Q: What are the starting sequences?

A: The target is a DUF4145 domain-containing protein, possibly just one domain of it: MEFDDMDHMPEWEHFSRFGRDDEADESLSSDDAEKVRLKVTRAKSLYNQARALYKYAALFCETLEGEMAEMTANLIMQNAMMLCPKIVGAEGADMYILRMENASIIRTNCRELETQVRAADMFEICTPEYKDIVLDEIEKFRLLFIEWVKYFEKDEFEDDWGLY

The binder is a nanobody, numbered sequentially along its chain: QVQLQESGGGLVQAGGSLRLSCAASGSIGSESILGWYRQAPGKLRELVAAITSSGYSAYADSVKGRFTISRDNAKNTVYLQMNSLKAEDTAVYYCNALAAEGGKVRAYWGQGTQVTVSS

Q: Where does it sit?

A: Mainly on the target's helical stretches A52 to T63 and E129 to K140, where tyrosines and aliphatic side chains lie among many acidic ones. All structures and binding effects here are computed, with no experimental test.

Q: The first trial is A58S/G102N in the binder. A58, in CDR2, rests against target E129; G102, in CDR3, has no stable contact. Worth it?

A: Probably, yes. A gain in binding is predicted, making this the best design so far. S58 keeps the E129 contact and hydrogen-bonds to target D132, while the binder's A60 backbone bonds to E129. N102 finds no steady partner, so serine's hydroxyl is the likelier contributor.

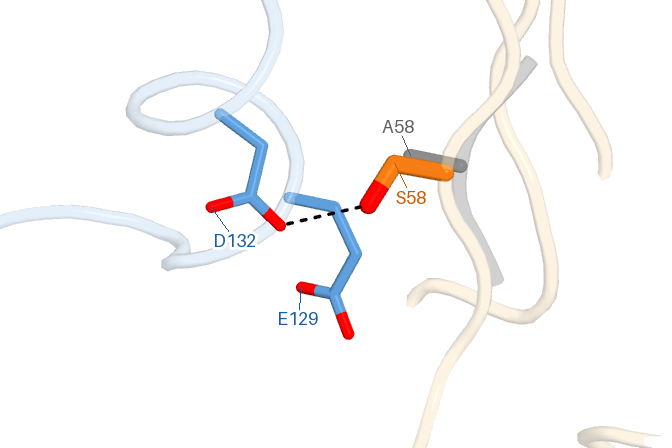
A58S beside target E129 and D132, with the old side chain gray, the new one orange and target residues blue. Each close-up shows one of several predicted models, with close polar atoms joined by dashes; the text follows the consensus of the predictions, so the two can differ.

Q: Building on that, take S32A/S58K. S32, in CDR1, grazes target Y56 and L59; S58 contacts target E129 and D132. Is this likely to harm binding?

A: Yes, likely very harmful. No reliable pose emerges. Lysine might seem suited to acidic neighbors, but it may be too long here.

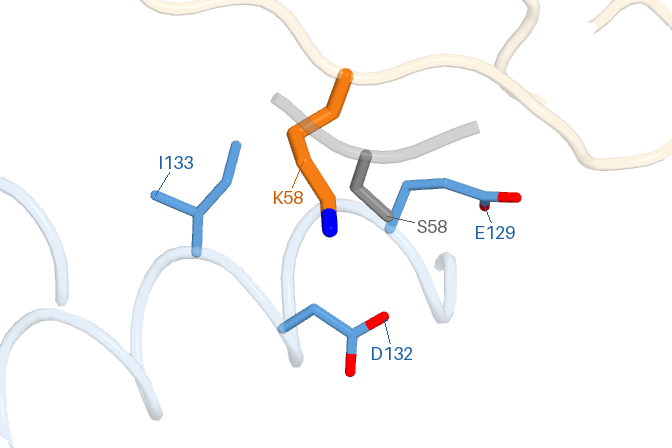
S58K with target E129, D132 and I133.

Q: I33, in CDR1, nestles among target Y56, L59, Y130 and I133. Will the target be bound less tightly after I33V/S58K?

A: Yes, much less tightly, by prediction, again without a dependable pose. Lysine 58 is the shared suspect, though valine may also underfill that hydrophobic patch.

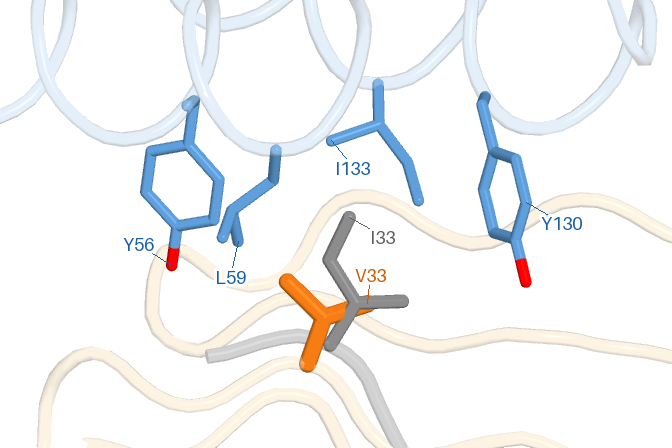
I33V among target Y56, L59, Y130 and I133, with the designs superimposed.

Q: What about S58T/K104R? S58 bonds to target D132, and K104, in CDR3, brushes target E2 and F3. Worth making?

A: Probably not; binding is predicted to fall. R104 forms a salt bridge with target E2, but T58, lying against target E129 and I133, lacks the D132 bond. The binder's A60 also loses its bond to E129. Threonine's extra methyl may disturb the fit.

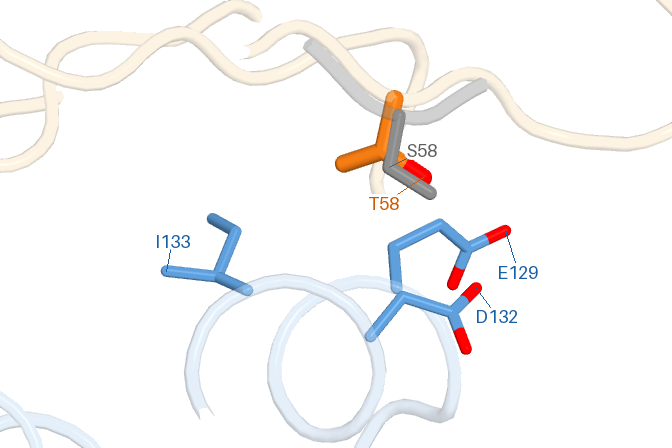
S58T near target E129, D132 and I133.

Q: In CDR3, N96 lightly touches target Y130 and A100 lies against target F3. Is N96F/A100Y likely to be harmful?

A: Yes, a large loss is predicted. The pose shifts: Y100 bonds to target E114, F96 has no lasting contact, and the binder's A50 and L98 leave target Y130. The original arrangement may lack room for these rings.

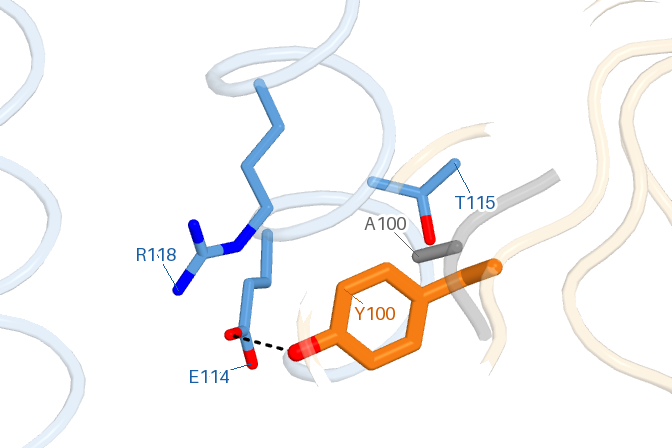
A100Y with target E114, T115 and R118, with the designs superimposed.

Q: I33 fills the hydrophobic patch, and L98, in CDR3, contacts target L59 and Y130. Will binding be weaker after I33K/L98Y?

A: Yes, far weaker in the model, which finds no trustworthy pose. Burying a charge is costly, and tyrosine may crowd the same patch; either could be responsible.

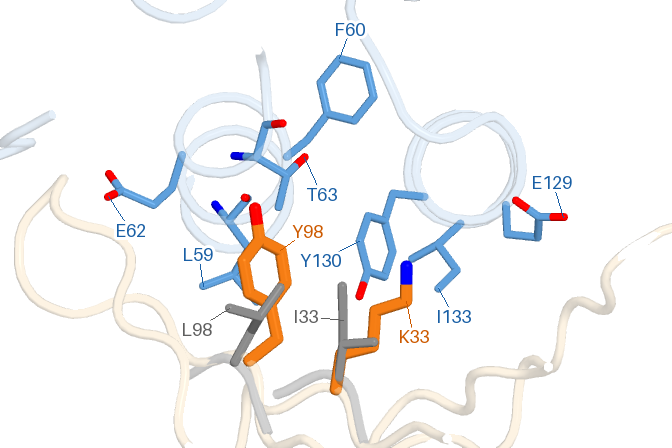
I33K/L98Y near target L59, Y130 and I133, with the designs superimposed.

Q: Consider S32N/K104R. S32 only skims target Y56 and L59, as K104 does target E2 and F3. Worth it?

A: Not for binding; essentially no change is expected, and neither mutation is kept. N32 still skims the same residues, and R104 has no persistent contact. Arginine's apparent tolerance here points toward threonine as the problem in S58T/K104R.

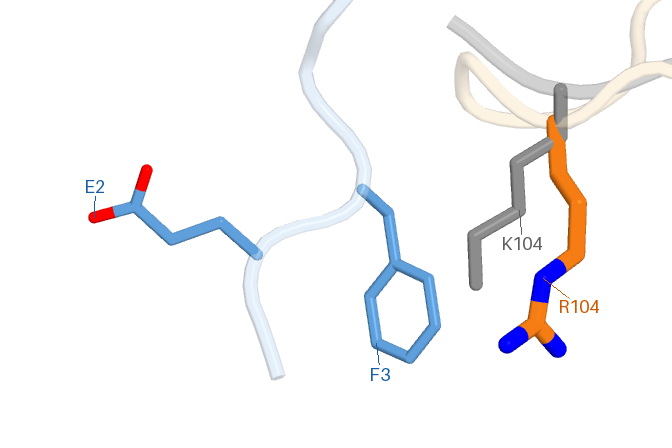
K104R near target E2 and F3.

Q: E31, in CDR1, lies along target A52, K55 and Y56, salt-bridging K55, while A100 meets target F3. Is E31F/A100K likely to hurt?

A: Yes, it is predicted to hurt badly, leaving no credible pose. Phenylalanine cannot keep the salt bridge, and lysine may be repelled by target K55.

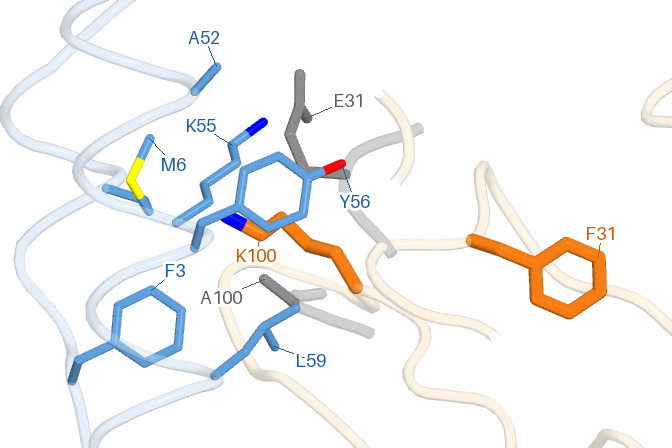
E31F/A100K near target F3, K55 and Y56, with the designs superimposed.

Q: And S32N/A100I, where S32 grazes target Y56 and L59 and A100 touches target F3? Is the target held less tightly?

A: No, more tightly, by prediction, and this becomes the best design so far. I100 settles against target K55 and L59, and N32 makes a backbone hydrogen bond to target Y56, although the binder's L98 loses L59. Since S32N brought no gain alongside K104R, isoleucine's hydrophobic contact is the likelier cause, but it is not tested alone.

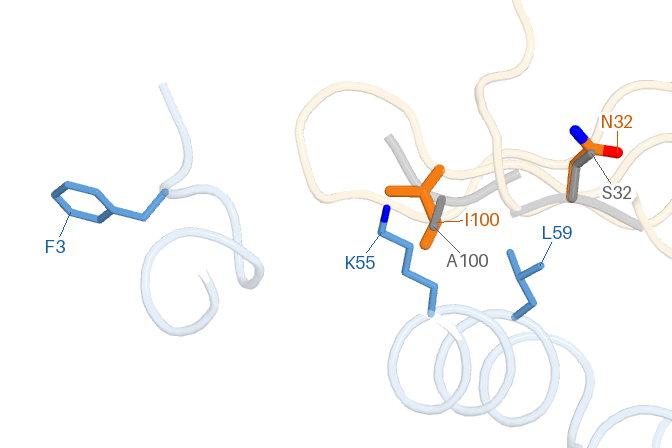
A100I/S32N with target F3, K55 and L59.

Q: From that design, is T52L/Y56F in CDR2 worthwhile? T52 contacts target Y56 and I133; the binder's own Y56 lies on target D132, I133 and D136.

A: Probably not; weaker binding is expected. F56 keeps those neighbors and L52 adds target E137, but the binder's N32 and S53 lose their backbone bonds to target Y56. The bulkier leucine may displace that ring, and the missing hydroxyl at binder position 56 may also matter.

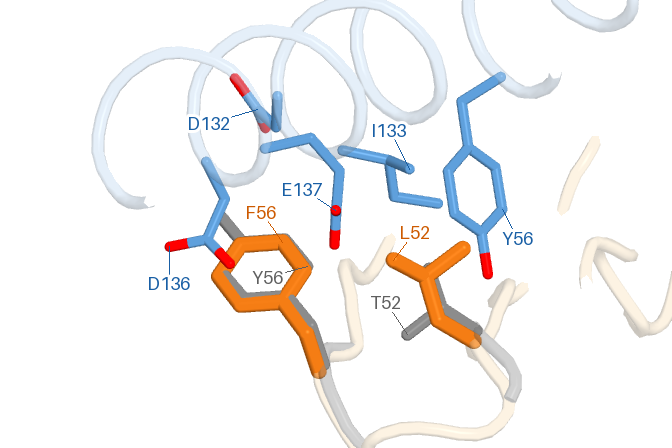
T52L/Y56F with target Y56, D132, I133, D136 and E137.

Q: I33 occupies the hydrophobic patch, and S53, in CDR2, has a backbone bond to target Y56. Is I33S/S53D likely to be harmful?

A: Yes, likely severely so, with no convincing pose. Serine would leave the patch underfilled, and aspartate brings negative charge toward an already acidic surface.

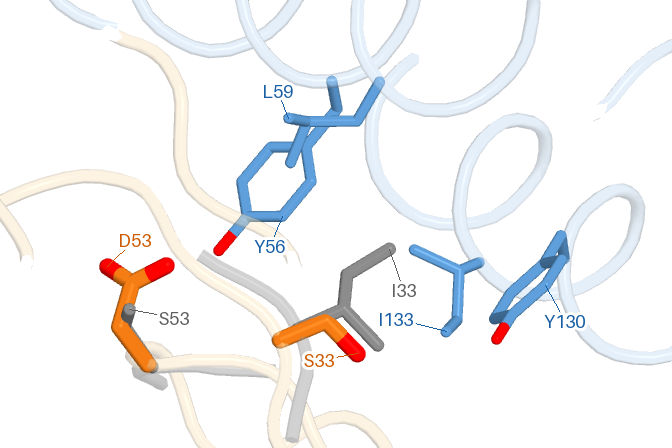
I33S/S53D near target Y56, L59, Y130 and I133, with the designs superimposed.

Q: E31 pairs with target K55, and I33 sits between target Y56, L59, Y130 and I133. Will E31N/I33Y loosen binding?

A: Yes, greatly, according to the prediction. N31 replaces the salt bridge with a hydrogen bond. Y33 keeps isoleucine's neighbors, but the binder's Y56 loses target D132 and its L98 loses target Y130. The larger ring may wedge the surfaces apart.

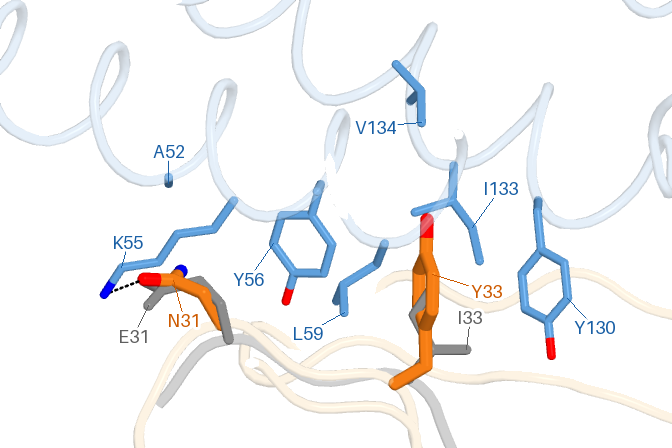
E31N/I33Y with target K55, Y56, L59, Y130 and I133.

Q: Is I33T/G103D worth making? I33 is in its hydrophobic patch, and G103, in CDR3, just reaches target D4 and D5.

A: Probably not; binding is predicted to fall sharply. The binder adopts another pose, with T33 bonded to target Q116, and D103 near the like charge of target E114 while making a backbone bond to target R118. Lost hydrophobic contact and repulsion from D4 and D5 could both disfavor the original pose.

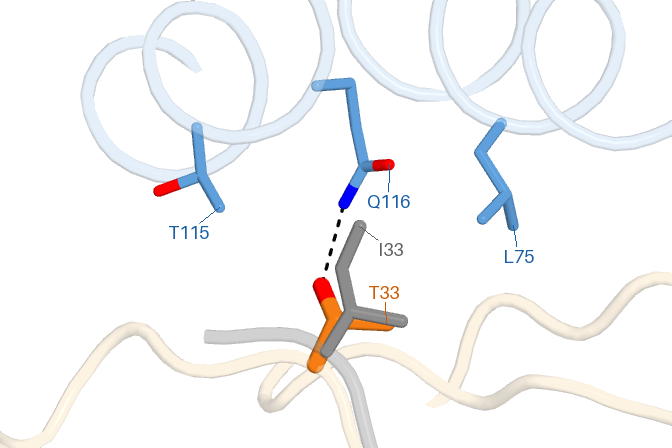
I33T with target L75, T115 and Q116, with the designs superimposed.

Q: In CDR2, A50 rests on target Y130, and the binder's Y56 on target D132, I133 and D136. Is A50R/Y56F likely to do harm?

A: Yes, considerable harm is predicted. The binder docks differently, with R50 against target T63 and F56 hardly reaching target Y130. Arginine probably cannot fit where alanine does, though Y56F may contribute.

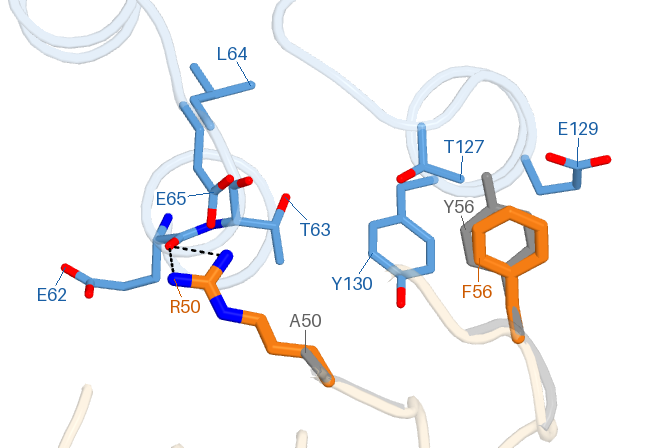
A50R/Y56F near target T63, E129 and Y130, with the designs superimposed.

Q: I33 contacts target Y56, L59, Y130 and I133, and S54, in CDR2, hydrogen-bonds to target K140. Will the target be bound less tightly after I33W/S54R?

A: Yes, far less tightly in the model. W33 additionally reaches target F60 and V134, but R54 gives up the K140 bond and only brushes target Q49, A52 and Y56. The binder's E31 loses its salt bridge and A52 contact, and N32 its backbone bond. Tryptophan may push CDR1 out of place, while K140 may repel arginine.

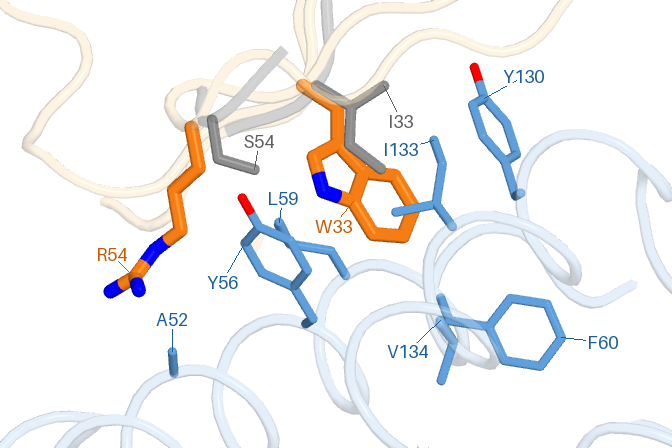
I33W/S54R with target Y56, F60, Y130 and V134.

Q: Which design is best overall?

A: The one carrying S32N/A58S/A100I/G102N, with a confidently modeled interface and predicted binding far better than the start: QVQLQESGGGLVQAGGSLRLSCAASGSIGSENILGWYRQAPGKLRELVAAITSSGYSSYADSVKGRFTISRDNAKNTVYLQMNSLKAEDTAVYYCNALAIENGKVRAYWGQGTQVTVSS

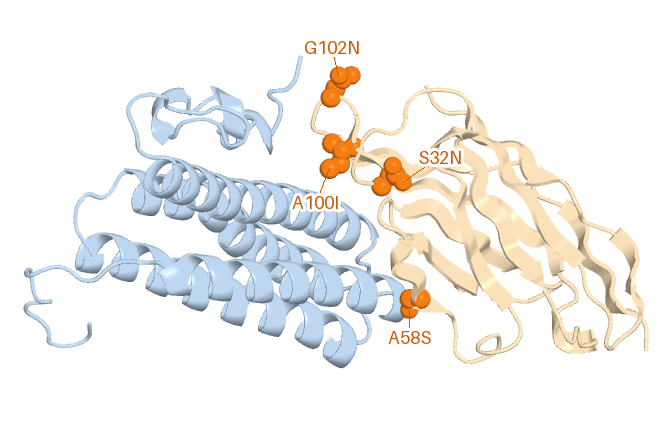
The final complex, target pale blue and binder pale orange, with side chains that differ from the start as orange spheres.

Q: What does this target want from a binder?

A: The predictions favor close-fitting aliphatic side chains over target Y56, L59, Y130 and I133. Binder I33 is central: every replacement, whether smaller, aromatic or charged, fares far worse, though always with a second mutation. Isoleucine suits binder position 100, with A50, L98 and V105 extending the hydrophobic contact and framework Y37 and L47 meeting target Y130.

Around that core, the predictions favor matched polar partners: binder E31 for target K55, S54 for target K140, and a small S58 for target D132. Keeping binder T52 and Y56, and the backbone bonds to target Y56 and E129, also appears useful. Position 104 seems to accept lysine or arginine.

They disfavor added bulk in snug places, charges in the hydrophobic patch, and long basic side chains at binder positions 50 and 58, despite the acidic surface. Extra contacts offer little when they cost established ones.